# A minibinder against a dihydroneopterin aldolase/epimerase domain

A glutamate stands at the end of a target helix, just ahead of an oily loop of valine, proline, threonine and two leucines. This site belongs to a dihydroneopterin aldolase/epimerase domain-containing protein from a Cytophagales bacterium. All structures and binding changes described here were computed, not measured.

Target sequence: MEKFTVSLNGIELYGYHGLYPGEKELGSKYKIELSFDFVPTKKSELNLEDTIDYKKAYDIVVSVFEVPTLLLENICISTATKLKKAFPNAISIHVSVSKLSPPLGGICEAAKVQYTLK

Starting binder sequence: MISFEGLPREEAQRGYIYVMNLYLANAEDEKLREYGNYAVEQFTDPKDRAYMRKVRSQLLEQAEDRREAEAQ

In silico complex, binder last:
């Protein structure tokens, strides 16, 4: 079975998300990864102009990140849902959101939420 | 309704946004809509009201997106 996986890795955005008071005021740095699985049609190889599709996917992530959100799970769900609408031929969409250096009282590189929408 | 009257403007905005987010997190979509409307009305400056309307709209979109994802 043939499939293509298209990914945007290492998207870095700043946001004011989370449960802790300082996070809502000072914000945090986030790393986002997107992955799309497609099943090619015999003619689809001519339609792989990914530059516009990549920008559309990036803009969707940015729009979801504009609003302070308590749970990263909701960011993942909303991003995946909007991406599915934008790219209905994708058979699955994977969204990963990592909050870097989360304020847990100790050393932690990232707190990560991943979501897959089929 | 939970009020942040008496706080500096930016702190009040953050408070209202936090409560909207609690309703979103708990899937209390009707309360999110009702509280979001209330929160907008707590500001008189047109720029502050426009910002709160934008936040309300986007959080309601997230609630809608979650409902759509759950229906699939």
């Amino acid at each position: 079975m043939e499939k293509f996986t298209v990914s945007l890795n290492g998207i870095e955005l700043y946001g004011y998300h989370g449960l802790y008071p300082g996070e809502k005021e000072l914000g945090s740095k986030y790393k986002i990864e997107l992955s799309f699985d497609f099943v090619p049609t015999k003619k689809s190889e001519l339609n792989l102009e990914d530059t516009i599709d990549y920008k559309k996917a990036y803009d969707i992530v940015v729009s979801v990140f504009e609003v302070p959100t308590l749970l990263l799970e909701n960011i993942c769900i909303s991003t995946a849902t909007k991406l599915k609408k934008a790219f209905p031929n994708a058979i699955s969409i994977h969204v990963s959101v990592s909050k870097l250096s989360p304020p847990l009282g100790g050393i932690c590189e990232a707190a990560k939420v991943q979501y897959t929408l089929k | 309704m939970i009020s942040f009257e008496g706080l500096p403007r930016e702190e009040a905005q953050r408070g209202y946004i936090y409560v909207m987010n609690l309703y979103l997190a708990n899937a209390e979509d009707e309360k999110l809509r009702e509280y979001g409307n209330y929160a907008v009305e707590q500001f008189t400056d047109p720029k502050d009201r426009a910002y709160m309307r934008k936040v309300r709209s986007q959080l309601l979109e997230q609630a809608e997106d979650r409902r759509e994802a759950e229906a699939q």

The 72-residue binder met the target with helices 1 and 3. Each mutant was made from the best design so far and compared with it.

## The two contact helices

The first mutant combined R14K and R66E. Binder R14 had rested against target E25, and R66 had hydrogen-bonded to target N74. The pair appeared to impair predicted binding and was dropped. No reliable placement emerged, so either the shorter reach of lysine or the charge reversal could have been responsible.

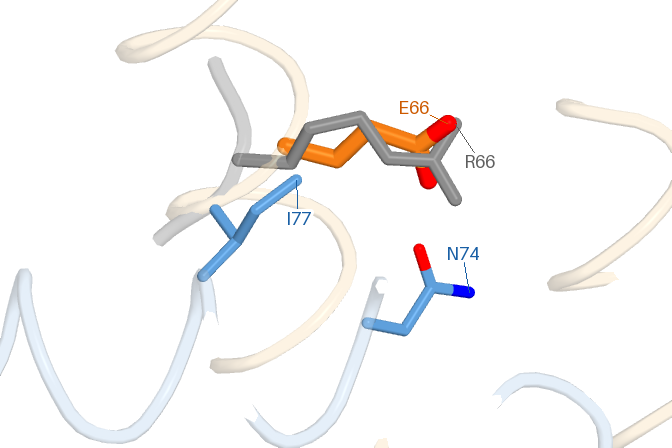
R66E near target N74 and I77, with the old side chain gray, the new one orange and target residues blue. In every panel, a dashed line is a polar contact in that particular model; only those that persist from model to model count as bonds in the text.

A25R and D65E came next. Binder A25 had touched target L71, while D65 had hydrogen-bonded to target S78 and T81 and formed a salt bridge with K82. This mutant was predicted to perform on par with the starting design and was not kept. R25 reached target L70 and L71, and E65 retained the S78 and K82 bonds, suggesting room for a longer acid. Binder E68, however, lost its salt bridge to target K85.

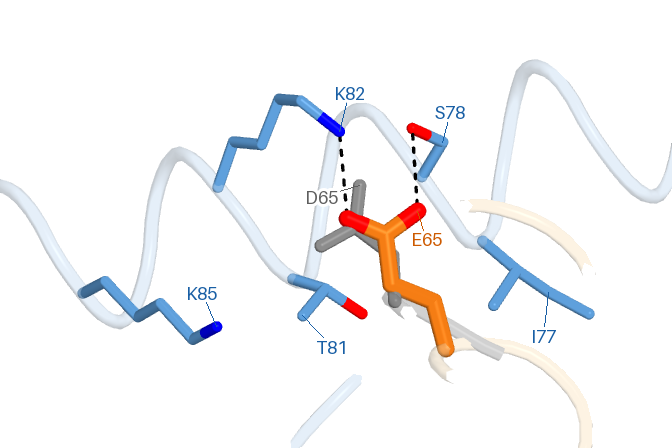
D65E beside target S78, T81, K82 and K85.

N21D was paired with Y51D. In helix 1, N21 had hydrogen-bonded to the backbone of target P68 and L70; in helix 3, Y51 had no steady partner. The model expected recognition to deteriorate, and the pair was discarded. The binding position became uncertain. Aspartate cannot donate hydrogen bonds as asparagine does, a plausible cause, though Y51D may have contributed.

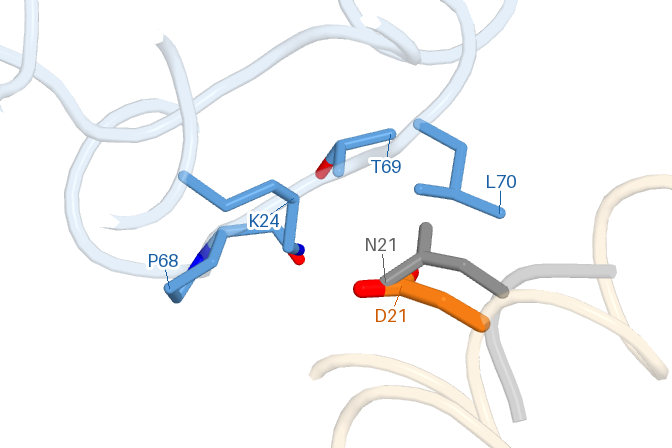
N21D beside target P68, T69 and L70.

A27G altered a binder loop residue with no lasting target contact. The modelled complex appeared as stable as before, and alanine stayed. Glycine made no contact either, as might be expected away from the interface.

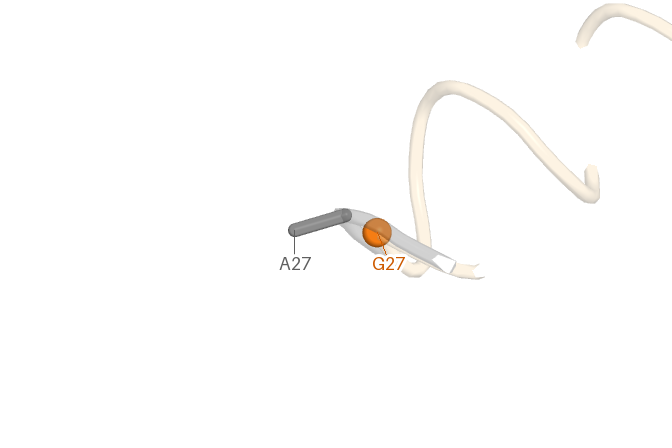
A27G, with no target residue close enough to draw.

K54N and D65T replaced the helix 3 residues that formed salt bridges with target E66 and K82, respectively. Together they made for a worse predicted binder and were rejected. The complex could not be modelled with confidence. Both replacements removed a charge, and their effects could not be separated.

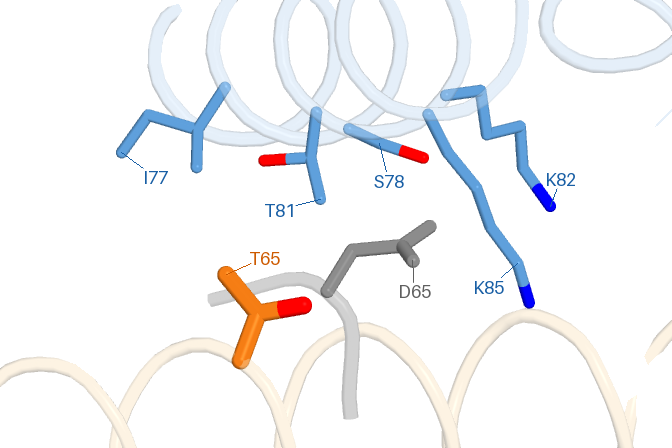
D65T beside target S78, T81 and K82.

Y18W accompanied E61Q. Binder Y18 had lain against target K24 and L70, and E61 had formed a salt bridge with target K82. These replacements appeared to weaken computed binding and were set aside. With no trustworthy structure, both the bulkier ring and the neutralized acid remained suspects.

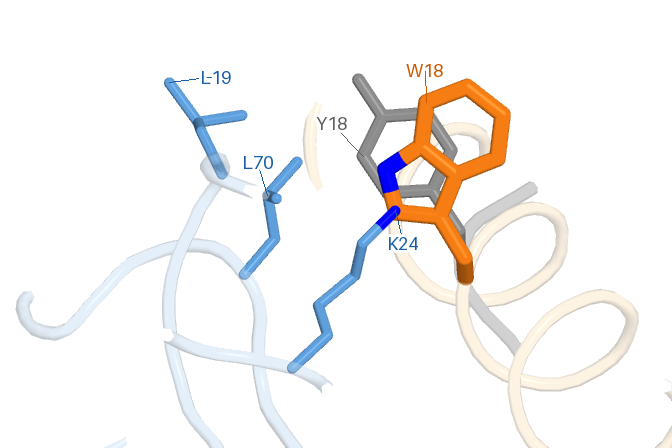
Y18W among target L19, K24 and L70.

N21T and V55I changed the asparagine bonded to the target loop and a helix 3 valine that grazed target V67. The mutant performed worse than the starting design in the prediction and was not retained. It found no well-defined position. Threonine, like aspartate, lacks asparagine's amide, which suggested that this group mattered, although neither was tested alone.

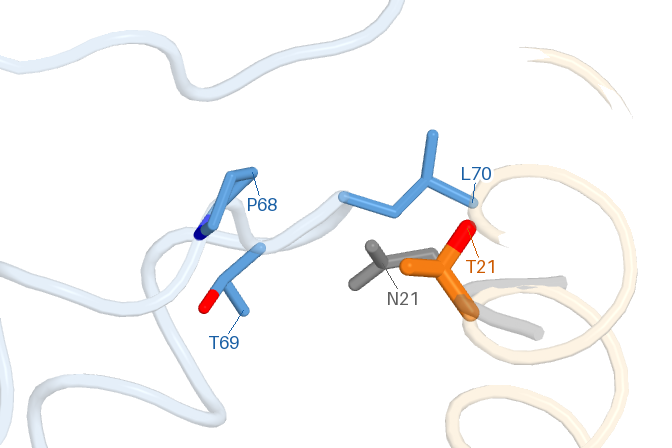
N21T beside target P68, T69 and L70.

Y18W returned with E68G, altering the ring against target K24 and L70 and the acid paired with target K85. Recognition was forecast to decline, so the starting design stood. Again no dependable complex emerged. Tryptophan was common to two setbacks, but each also removed a salt bridge, and glycine can destabilize a helix.

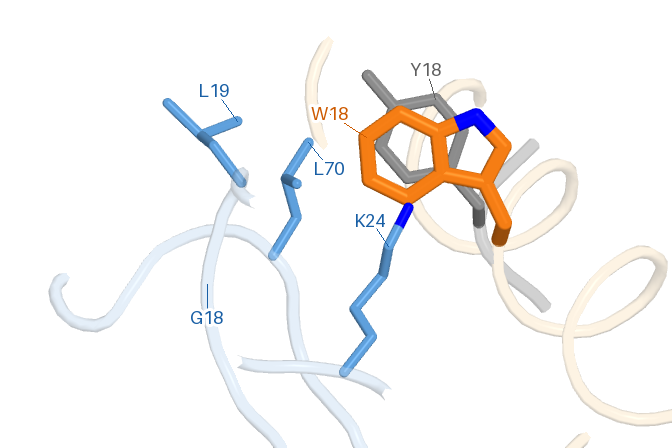
Y18W near target G18, L19, K24 and L70.

## Along helix 3

Y51W was combined with Q62F. Binder Y51 had lacked a steady contact, whereas Q62 had hydrogen-bonded to target T69 and touched S78. The predicted complex appeared more stable, and this mutant became the best design so far. F62 nestled against target V64, T69 and S78, while W51 only brushed target E66. Covering that partly nonpolar patch may have outweighed the lost hydrogen bond, but the credit belonged to the pair.

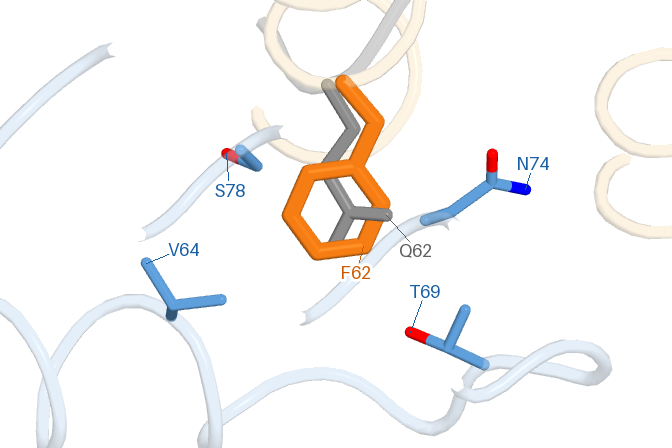
Q62F among target V64, T69, N74 and S78.

F62H and D65N replaced that new ring and the acid engaging target S78, T81 and K82. They made for a far worse predicted binder and were abandoned. No convincing arrangement was found. A more polar ring and a missing negative charge could each have contributed.

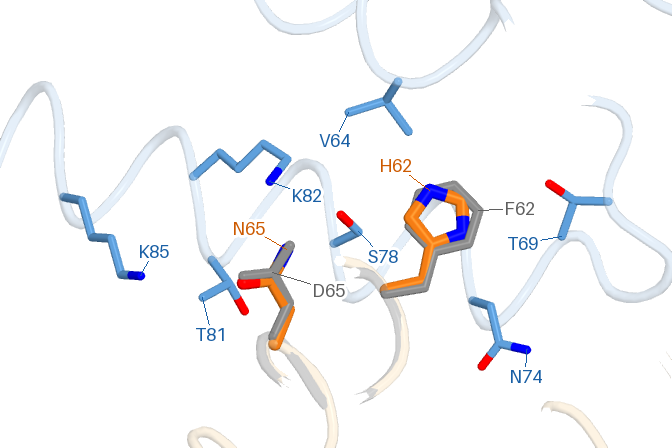
F62H and D65N laid onto the earlier design's pose, near target V64, T69, S78 and K82.

S57D changed a helix 3 serine with no consistent target partner. It appeared to improve modelled binding and was carried forward. D57 had no steady partner either, and although binder R14 gained contact with target E25, the contacts did not clearly explain the result.

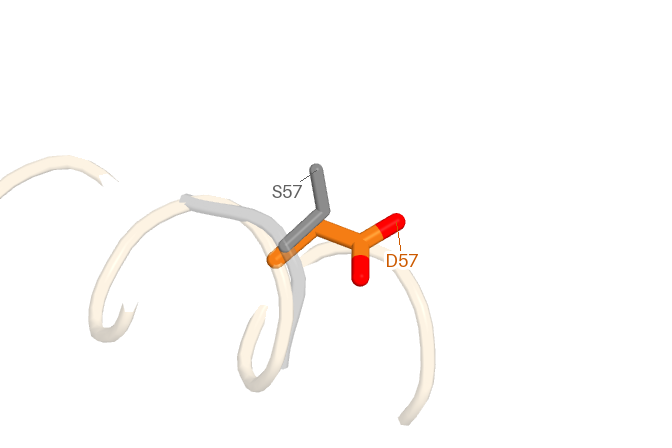
S57D, with no target residue within drawing range.

K54I replaced the lysine that lay against target E66 and formed a salt bridge with it. The mutant was computed to perform far worse than the best design so far, and lysine remained. I54 only skimmed target V67. This single replacement pointed to a need for positive charge opposite E66, consistent with the earlier K54N mutant.

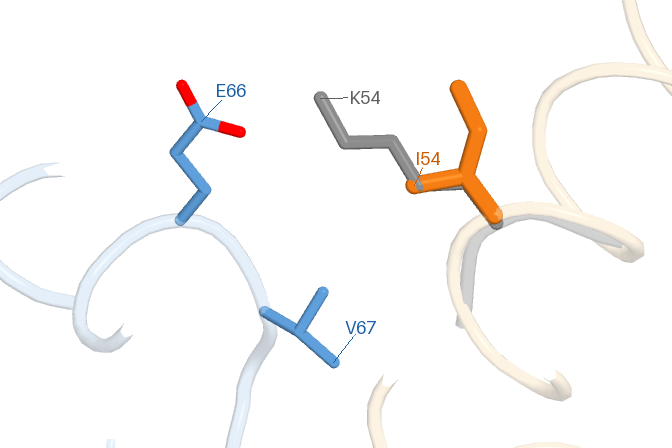
K54I beside target E66 and V67.

E68M replaced the binder glutamate paired with target K85. Recognition was expected to worsen, and the replacement was not adopted. M68 still touched K85, so nonpolar contact apparently could not substitute for charge attraction.

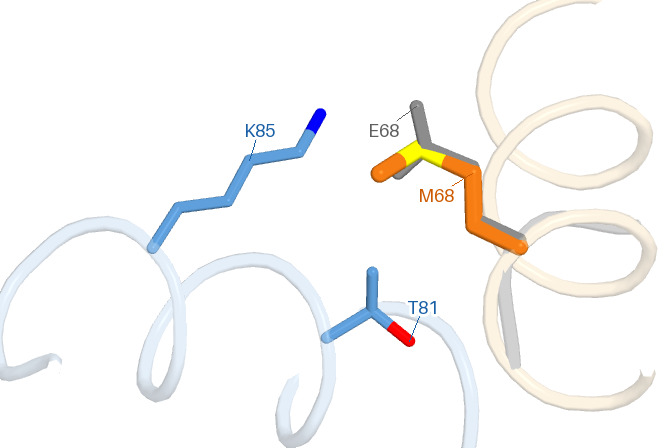
E68M beside target T81 and K85.

## The target loop and its flanks

R14W and K54R altered the binder residues then forming salt bridges with target E25 and E66, respectively. The complex appeared more stable in the model, and both were kept. W14 gave up E25 to lie against target Y16, L19, K24 and P68, while R54 preserved the bridge to E66. Binder Y18 shifted from target L70 to L19. The broad ring probably suited this largely nonpolar surface, though arginine may also have helped.

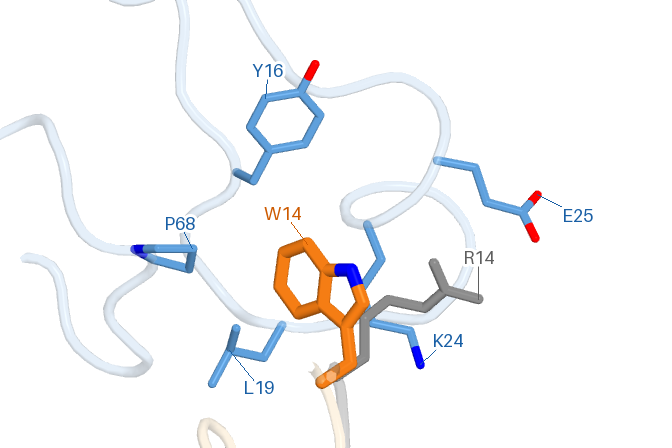
R14W among target Y16, L19, K24, E25 and P68.

M20L and A25E both lay in helix 1, where M20 had no steady contact and A25 lightly touched target L71. They made for a better predicted binder, the new best design so far. L20 stayed out of contact, but binder E25 leaned on target L71 and hydrogen-bonded to N74. Binder N21 and R54 also gained hydrogen bonds to target T69 and S63. Glutamate's reach offered a likely explanation, without excluding a role for leucine.

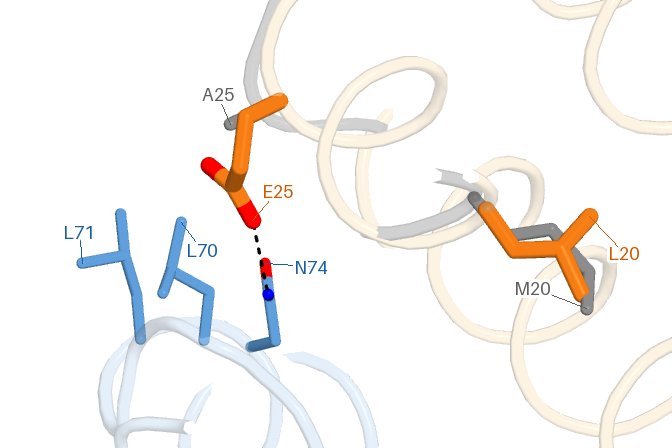
A25E and M20L, with target L70, L71 and N74.

L59N was joined to D65N. Binder L59 had rested on target V67, and D65 still bonded to target S78 and K82. The pair appeared to impair predicted binding severely and was discarded. The binder could not be reliably positioned. Every mutant that neutralized position 65 had fared poorly, but always with a second replacement, here a polar amide facing a valine.

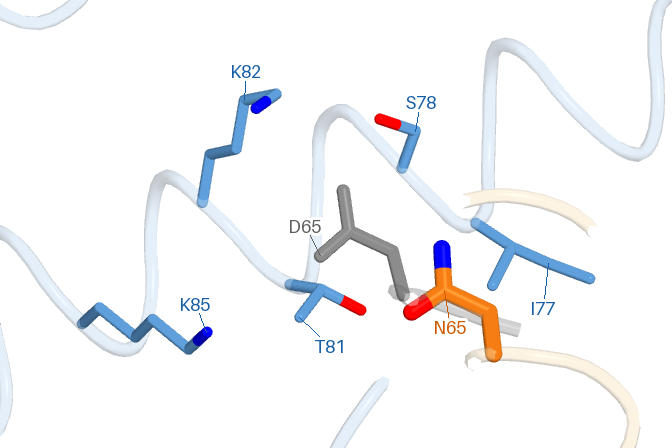
D65N beside target S78, T81 and K82.

L59Y alone replaced the leucine against target V67. It was predicted to perform worse than the best design so far, so leucine stayed. Y59 hydrogen-bonded to the backbone of target L70 instead, while binder W14, I17 and Y18 all lost contact with target L19. The larger ring may have displaced helix 1.

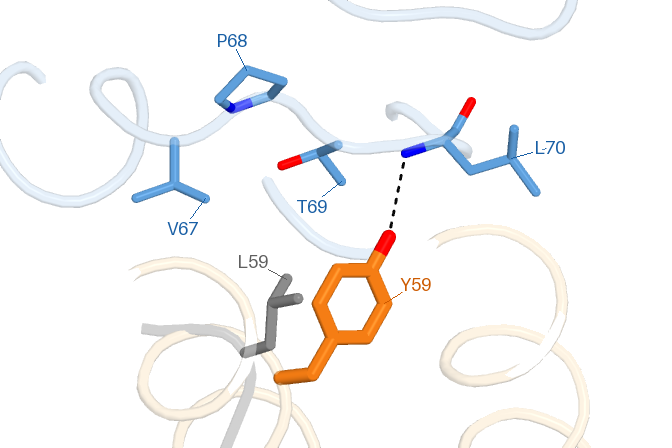
L59Y beside target V67, P68, T69 and L70.

I17V and E68R shortened a binder side chain touching target L19 and reversed the charge paired with target K85. Recognition was expected to deteriorate sharply, and neither was kept. No credible placement remained. Repulsion from K85 would fit the other results at position 68, although the smaller valine may have added to the loss.

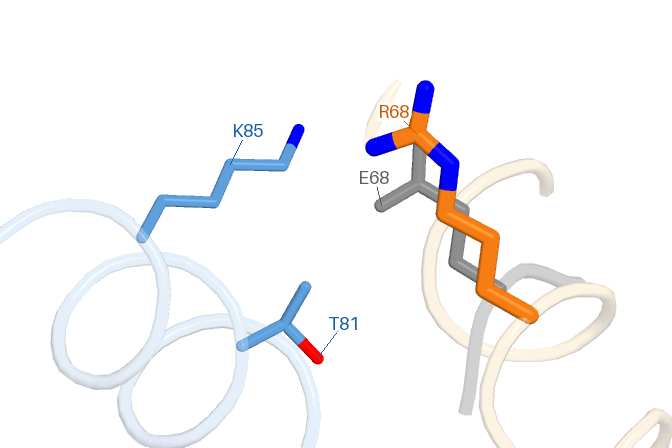
E68R beside target T81 and K85.

## The whole interface

The best design overall carried R14W, M20L, A25E, Y51W, K54R, S57D and Q62F. It was predicted to bind far better than the start, with a confidently modelled interface.

Final binder sequence: MISFEGLPREEAQWGYIYVLNLYLENAEDEKLREYGNYAVEQFTDPKDRAWMRRVRDQLLEFAEDRREAEAQ

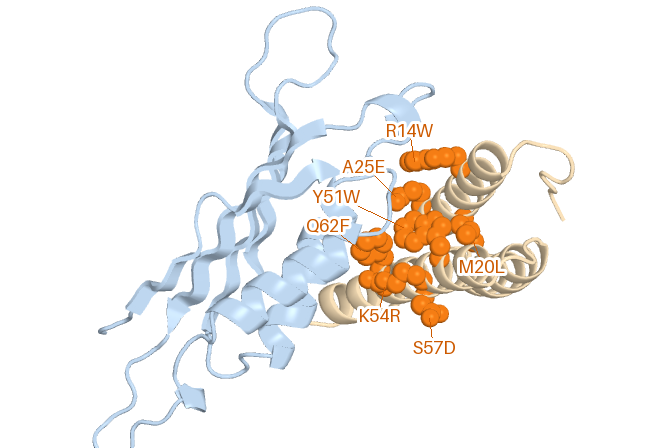
The final complex, with the target pale blue, the binder pale orange and side chains differing from the start as orange spheres.

The predictions favored nonpolar cover around the target loop: binder W14 against target Y16, L19 and P68, binder W51, V55 and L59 around target V67, and binder F62 against target V64 and T69. They also favored an amide at binder position 21 for the loop backbone and glutamate at 25 for target N74, although most of these preferences rested on paired replacements.

Around this center, the predictions favored complementary charges: lysine or arginine at binder position 54 for target E66, and acids at 61, 65 and 68 for target K82 and K85. The clearest things to avoid were isoleucine at 54 and methionine at 68, which removed those charges, and tyrosine at 59. Tryptophan at 18 and the loss of asparagine at 21 were also disfavored, on less direct evidence.